User: The target is small ribosomal subunit protein bS6.

Target sequence: MTNRYETVFILTPVLSEDQTKEAVKKFKDLIKKGRGKVHHEESWGMRKLAYPIQKKSTGFYHLFEFESDAPFVDKLETEYRRDERVLRFMTVKMDKHHVAFAERRRNKMAAGNTGDAPAAERPARRSRKEENVNEQNS

Starting minibinder: SPDLETIALARSRLGELREMVAGMKVKDDRTDFNAELNWLGAFIGDFAVFVEGGYEAGILKSFAGYLLRKLASVRSDAEQTIAENQ

Co-folded model of the target and the binder:
């Protein structure tokens, strides 16, 4: 019972470039040790924050798209909270439409064609428990 | 601008979530959701700063999608919490 997740975390700006890479590697290795798989990652770089965190007005953003079971996400977020280098984080579970769209987009990039992604589909569920009302395809 | 429309949409949905959370009957649920909504609000603010900074379209698209998916996920959790407490 594994799910696909996206996690974004923000690292303190007081780290050197090497220390930043080490922090990113720590969390990537943590996912791998938890029997998860990292499918994609993006570094968004050192950016201004809209609201200072611990008197810091910038931070380094990093995104992982990964696969794990749900209990591992609790462990990952516990480790974020324990690490003084992590200013803020959020994790979101990807639904089936988002996973399919992300895979298609990556396949287009691998083929050298980055144009004409479909118009954004709604990832949101309706107020019911149901989910696949918005599954177009993409 | 699609990015400005995304900011407005995200802020509108966050406002709706804040109202839903304020109506929850269990104090611990309100506390937990409010903490998450405050962090989400900070991320939405950060996205607005990214848009203002003229960042790469790919990064903006990734951030926008991430925010809207998180808003939807939190809304689903809040609706389930309300339903379970009725």

Every structure and binding effect discussed here, however plausible, is computed rather than measured.

The first round tries Leu40Phe, in the binder's second helix. How does it fare?

Model: Leu40Phe is strongly disfavored by the calculation. Leucine rests against the target's Met90, whereas the variant has no reliably predicted binding position. Both side chains are hydrophobic, so the trouble may be fitting a larger, rigid ring. The starting design remains the parent, the best design so far and the one that receives the next substitution.

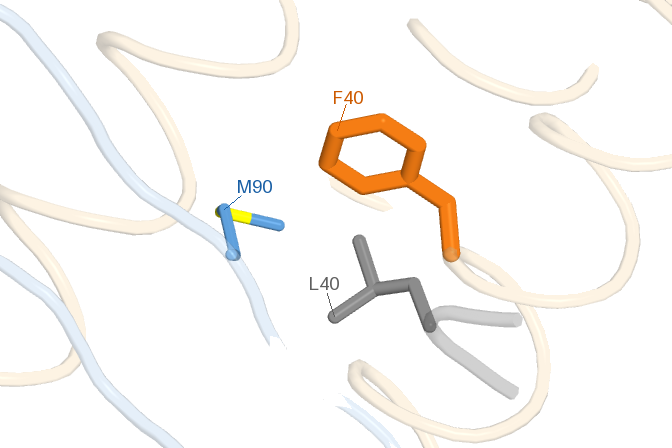
Leu40Phe beside target Met90, with the old side chain in gray, the new one in orange and target residues in blue. In every panel, a dashed line is a polar contact in that particular model; the text goes by what most predictions agree on, which may be fewer bonds.

User: What about Gly45Glu, in the same helix?

Model: The calculation favors it. Glycine only grazes the target's Ala50, while glutamate lies against Tyr51 in the same target loop, and the binder shifts. The gain could come from that added contact, from glutamate's greater tendency to form a helix, or both. Gly45Glu joins the parent.

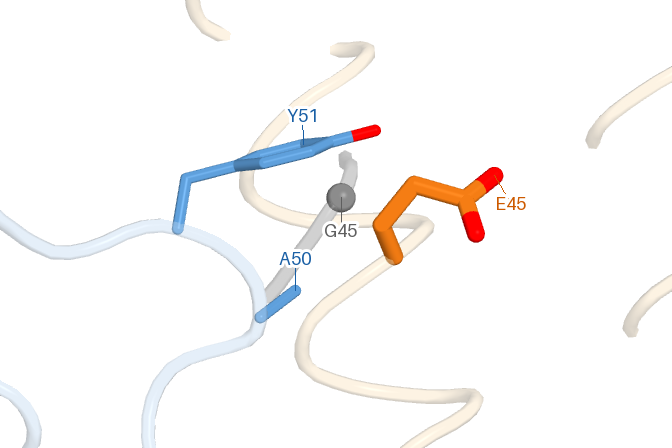
Gly45Glu with target Ala50 and Tyr51.

User: How does Ala72Phe do in the third helix?

Model: It is heavily disfavored. Alanine has no consistent target contact, and phenylalanine merely brushes the target's Asp95, His98 and Pro123. Meanwhile the binder moves, separating its Trp39 from target Phe89 and its Phe63 from target Tyr61. The ring seems to gain little locally while disturbing aromatic packing elsewhere.

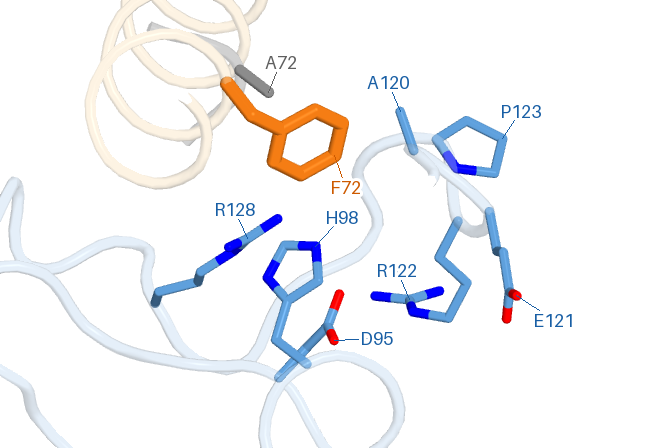
Ala72Phe with target residues including Asp95, His98 and Pro123.

User: What happens back at position 45 with Glu45Pro?

Model: This substitution is sharply disfavored by the calculation. The parent's glutamate meets target Tyr51, but the proline variant cannot be placed with confidence. Proline lacks the backbone hydrogen that a helix uses for hydrogen bonding, so it probably distorts a helix carrying much of the interface. Glu45 stays.

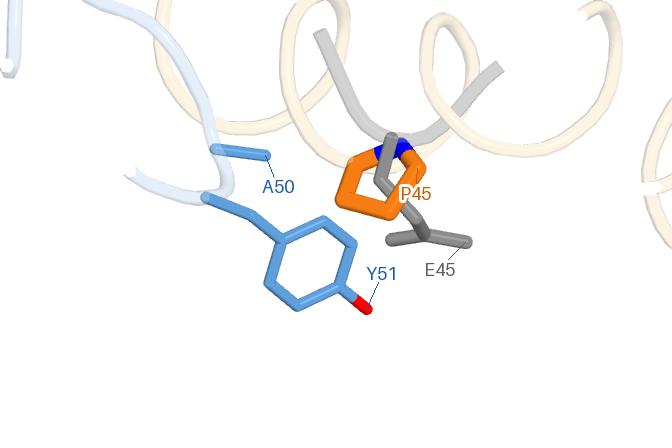
Glu45Pro overlaid on the parent's pose, near target Ala50 and Tyr51.

User: And Lys61Ala, in the third helix?

Model: The calculation disfavors it by a wide margin. Lysine makes only glancing contact with target Ala117, yet with alanine no dependable arrangement of the complex emerges. So faint a contact does not explain so large an effect.

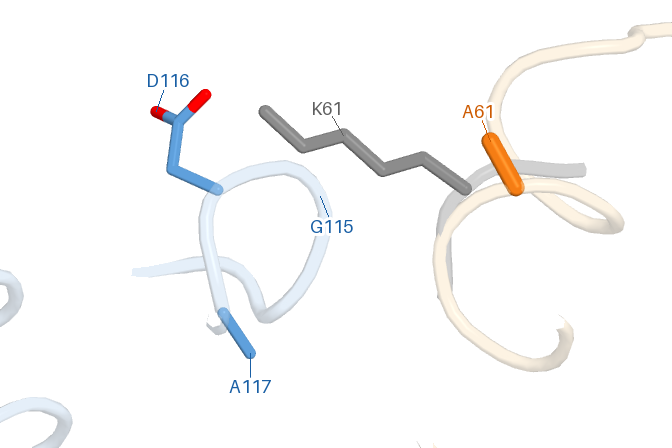
Lys61Ala overlaid on the parent's pose, near target Gly115, Asp116 and Ala117.

User: Farther along that helix, what does Gln80Phe do?

Model: It comes out about level with the parent, which keeps Gln80. The binder shifts, but either side chain leans on target Lys129. That contact apparently accepts a polar amide or an aromatic ring about equally well.

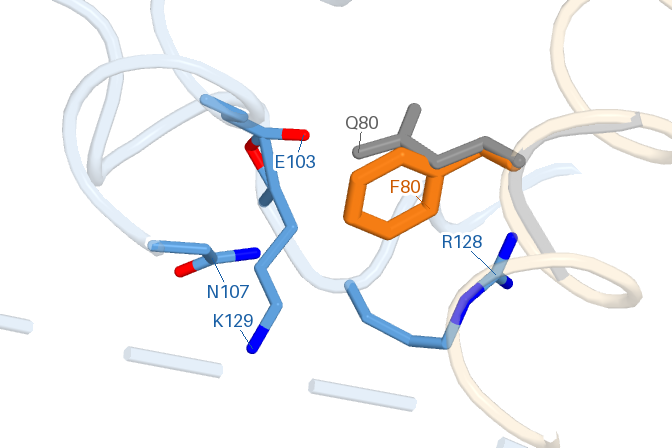
Gln80Phe near target Glu103, Asn107, Arg128 and Lys129, with the parent overlaid on the variant's pose.

User: What is the result for Gly53Asn, toward the end of the second helix?

Model: Gly53Asn is favored by the calculation. Glycine has no regular partner on the target, while asparagine forms a hydrogen bond to target Lys48. The binder also repositions, and its loop residue Glu56 gains a salt bridge to target Arg47. Both interactions plausibly help by giving this basic stretch polar partners. The parent now carries Gly45Glu and Gly53Asn.

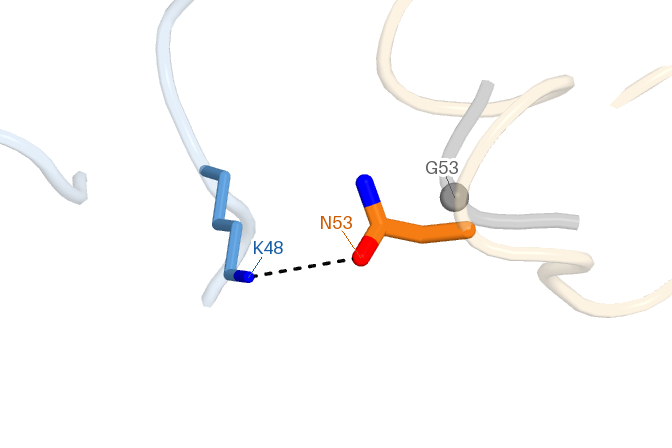
Gly53Asn with target Lys48.

User: How does Asp46Met, in the same helix, compare?

Model: It is strongly disfavored. Aspartate nestles against the target's Leu49 and Tyr61, hydrogen-bonds to Tyr61 and the Ala50 backbone, and forms a salt bridge with Arg88. With methionine, the prediction settles on no trustworthy binding mode. A longer, uncharged side chain probably cannot replace a carboxylate that links these polar groups, and Asp46 is retained.

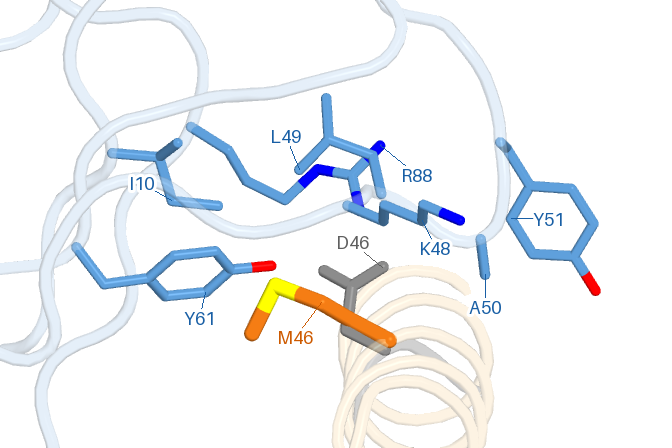
Asp46Met overlaid on the parent's pose, among target residues including Leu49, Ala50, Tyr61 and Arg88.

User: What about Trp39Val, also in the second helix?

Model: The calculation favors this one. Tryptophan lies against the target's Arg88 and Phe89, while valine touches Met90 and Asn132 instead. Elsewhere, binder Phe63 loses contact with target Tyr61. A compact hydrophobic group may fit more easily beside this target strand, although the contacts alone do not establish why the exchange helps. Trp39Val is carried forward with Gly45Glu and Gly53Asn.

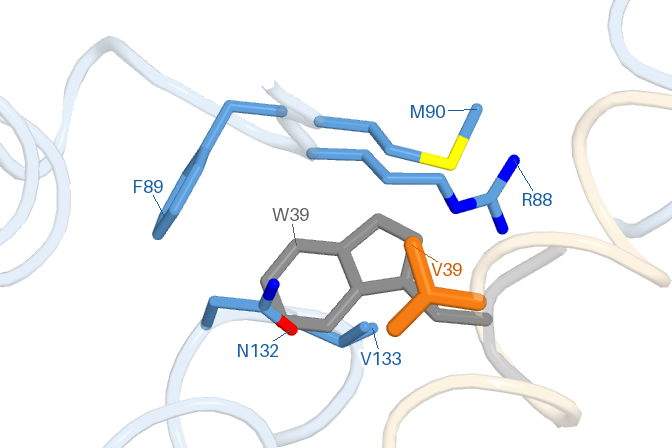
Trp39Val with target Arg88, Phe89, Met90, Asn132 and Val133.

User: How does Tyr55Gln fare in the loop between the second and third helices?

Model: It is neither favored nor disfavored. Tyrosine rests on target Arg47 and hydrogen-bonds to the Lys48 backbone, whereas glutamine both touches and hydrogen-bonds to Arg47. Binder Phe50 gains contact with target Trp44, but binder Glu56 loses its salt bridge to Arg47. These changes may cancel, and the parent keeps Tyr55.

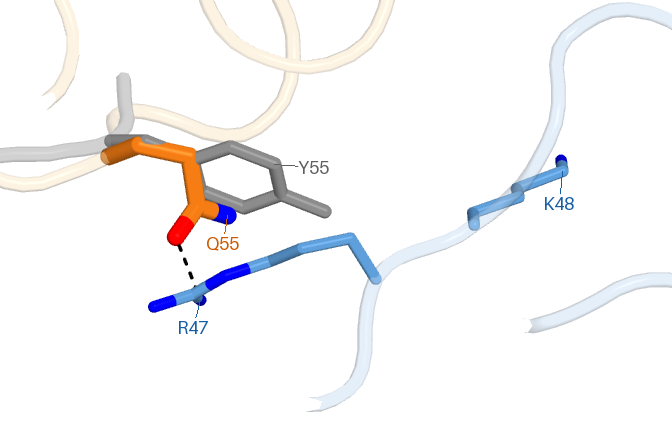
Tyr55Gln with target Arg47 and Lys48.

User: And Ser62Lys, in the third helix?

Model: The calculation shows no real preference, so Ser62 stays. Serine hydrogen-bonds to the target's Glu42 and Arg105 and touches Trp44. Lysine keeps the Trp44 contact, reaches Leu63 and forms a salt bridge with Glu6. As the binder shifts, its Val39, Phe43 and Asp46 pick up target Arg88, Tyr61 and Leu49, respectively. The additions may only compensate for the lost hydrogen bonds.

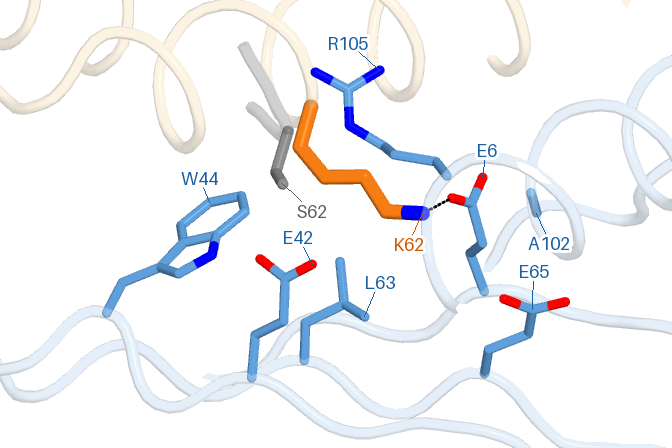
Ser62Lys with target residues including Glu6, Glu42, Trp44, Leu63 and Arg105.

User: What does Asp77Glu do in that helix?

Model: The outcome is essentially unchanged, and the parent keeps Asp77. Aspartate skims target Pro123, while the longer glutamate sits near another negative charge, target Glu130. The binder moves and its Val39 meets target Arg88. Any repulsion appears to be weak or offset.

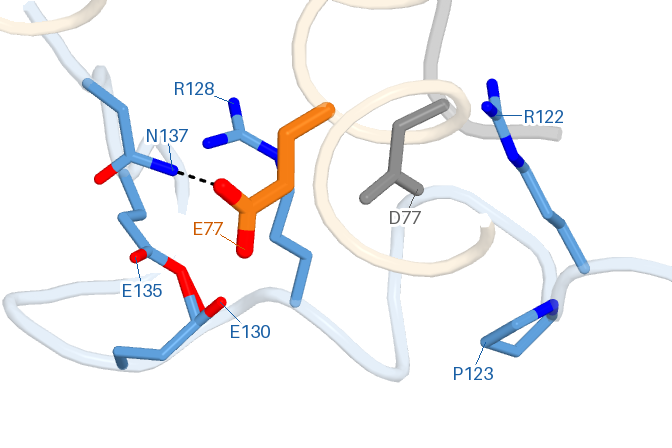
Asp77Glu with target residues including Arg122, Pro123 and Glu130.

User: What about the same exchange early in the second helix, Asp32Glu?

Model: This round is also a tie, leaving Asp32 in place. Aspartate lies near the like-charged target Glu130, whereas glutamate lightly touches target Arg126. That might ease repulsion, but the binder shifts and its Tyr55 loses the hydrogen bond to the target's Lys48 backbone.

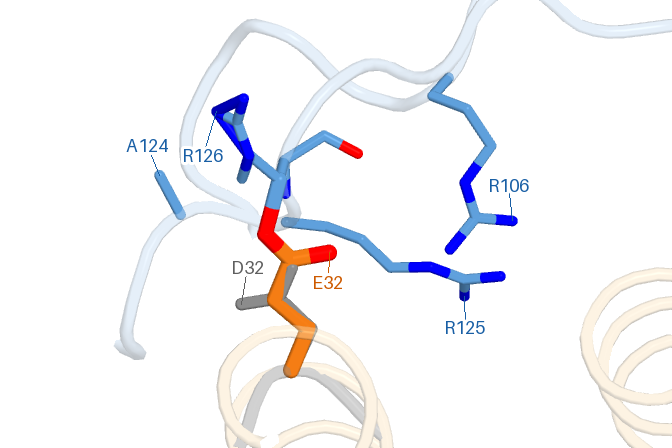
Asp32Glu near target Arg106, Ala124, Arg125 and Arg126, with the parent overlaid on the variant's pose.

User: Returning to position 72, how does Ala72Ser do?

Model: The calculation treats it as neutral, and Ala72 remains. Neither residue holds a lasting target contact, though the binder's placement changes. Taken with Ala72Phe, this suggests that the position tolerates small side chains better than a bulky ring.

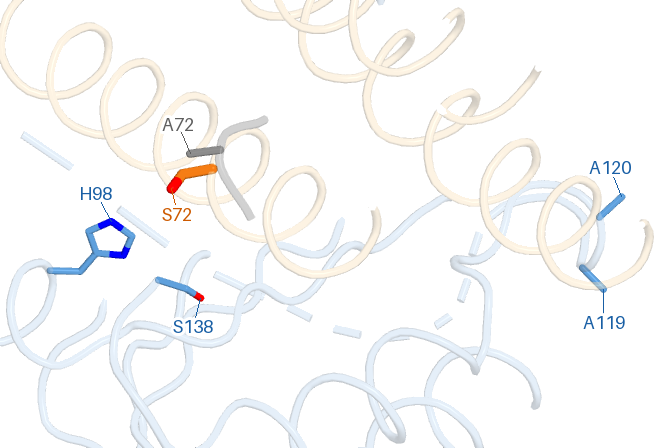
Ala72Ser with target His98, Ala119, Ala120 and Ser138.

User: What happens with Phe33Gln, in the second helix?

Model: Phe33Gln is heavily disfavored by the calculation. Neither side chain consistently reaches the target. The binder shifts, with its Asp46 gaining contact with target Leu49 and its Tyr55 losing the hydrogen bond to the Lys48 backbone. That bond also disappears in the neutral Asp32Glu round, so its loss is a poor explanation. Phenylalanine may instead support the binder's own fold.

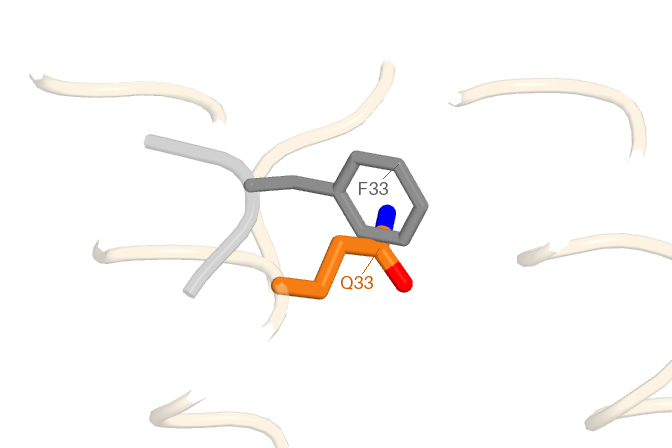
Phe33Gln with the parent overlaid on the variant's pose and no target residue close enough to draw.

User: How about Tyr66Phe, in the third helix?

Model: It makes little difference to the calculation. Both rings sit against the target's Glu6, Val8, Met90 and Val92. Removing the hydroxyl costs a hydrogen bond to the Met90 backbone, while binder Val39 gains contact with target Arg88. The ring's packing seems to matter more than its hydroxyl. The parent retains Tyr66.

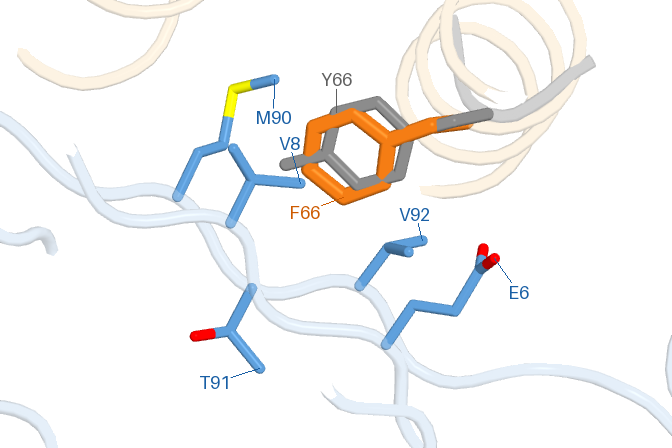
Tyr66Phe with target Glu6, Val8, Met90, Thr91 and Val92.

User: What does Ala42Lys do in the second helix?

Model: It roughly matches the parent and is not carried forward. Alanine touches target Arg88. Lysine keeps that contact, reaches target Tyr51 and forms a salt bridge with Glu135, while binder Asp46 gains target Leu49. The cost of restraining a flexible, positive side chain beside an arginine may offset these additions.

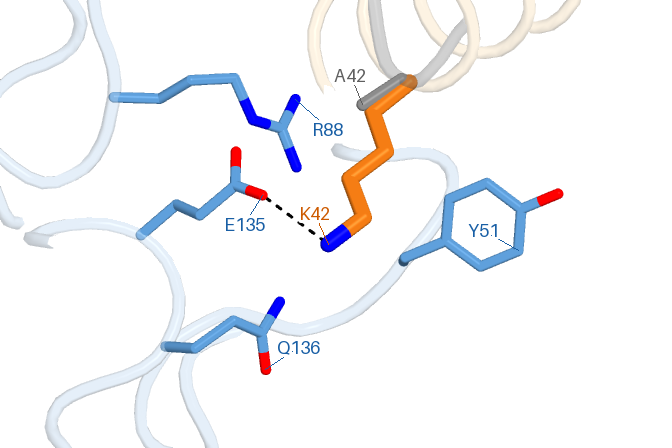
Ala42Lys with target Tyr51, Arg88, Glu135 and Gln136.

User: And Val49Glu, along the same helix?

Model: Neither version is favored, so Val49 stays. Valine lies against the target's Lys48 and Ala50, while glutamate gives up Ala50 and adds a salt bridge to Lys48. The binder moves, bringing its Val39 to target Arg88 but breaking the hydrogen bond from its Tyr55 to the Lys48 backbone. This looks like an even trade.

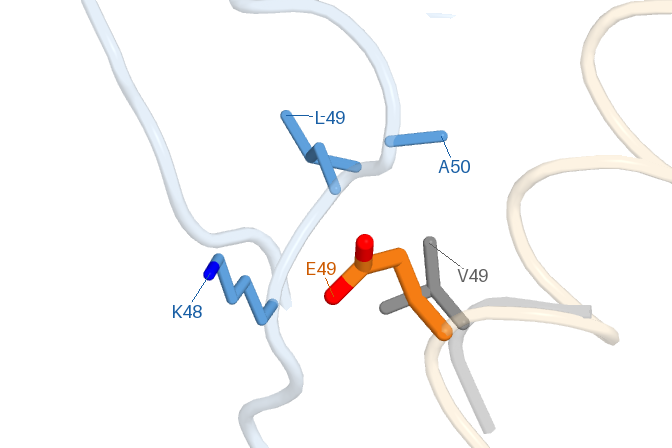
Val49Glu with target Lys48, Leu49 and Ala50.

User: How does Val74Ile fare in the third helix?

Model: The calculation is indifferent to it, and the parent is unchanged. Neither residue engages the target consistently, and both are branched and hydrophobic, so the extra carbon probably alters little.

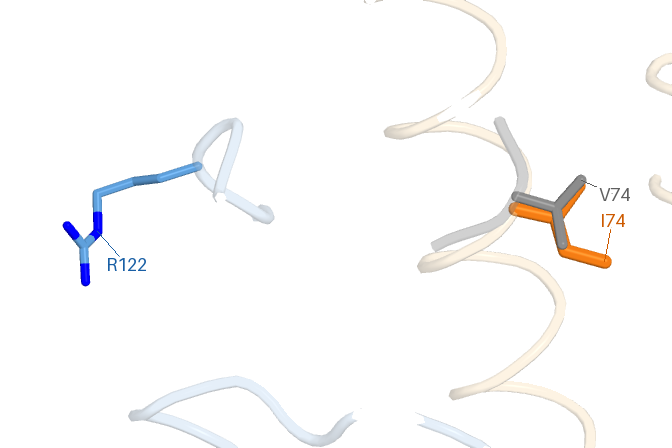
Val74Ile with target Arg122.

User: Which design is best overall?

Model: The one carrying Trp39Val, Gly45Glu and Gly53Asn. It is strongly favored over the start by the calculation, and its interface is predicted with confidence.

Its sequence is: SPDLETIALARSRLGELREMVAGMKVKDDRTDFNAELNVLGAFIEDFAVFVENGYEAGILKSFAGYLLRKLASVRSDAEQTIAENQ

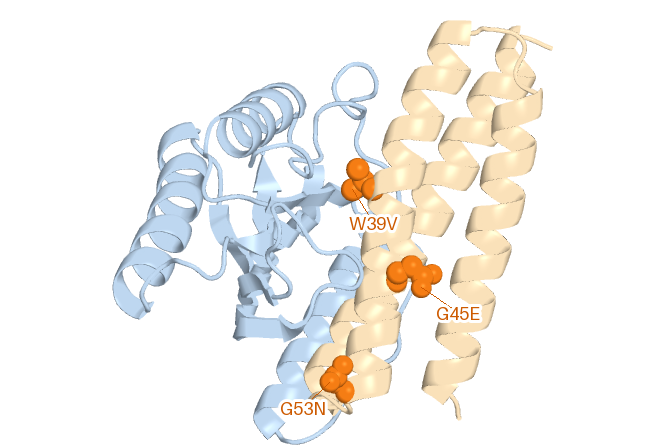
The whole final complex, with the target in pale blue, the binder in pale orange and side chains that differ from the start as orange spheres.

User: What does this target want from a binder?

Model: The predictions favor hydrophobic side chains against the target's strands, bordered by well-placed polar groups. In the model, binder Leu40, Phe43, Tyr66 and Lys70 gather around target Met90, with the rings also covering Val8. Binder Ile59 and Phe63 meet target Trp44, Phe50 meets Arg47 and Tyr61, and Arg69 pairs with Glu6. Of these binder positions, only 40 and 66 are varied: 40 prefers leucine to phenylalanine, while 66 accepts tyrosine or phenylalanine. Nearby, valine is favored over tryptophan at 39.

Along the target stretch from Arg47 to Tyr51, the predictions favor a binder with aspartate at 46, linking the Ala50 backbone to Tyr61 and Arg88, glutamate at 45 against Tyr51, and asparagine at 53 bonding to Lys48. New salt bridges from binder positions 42, 49 or 62 bring no clear predicted benefit.

On the binder, the predictions argue against proline at 45, methionine at 46 and a bulky ring at 40 or 72. They also favor keeping Phe33 and Lys61, a reminder that a residue with little target contact is not necessarily free to change.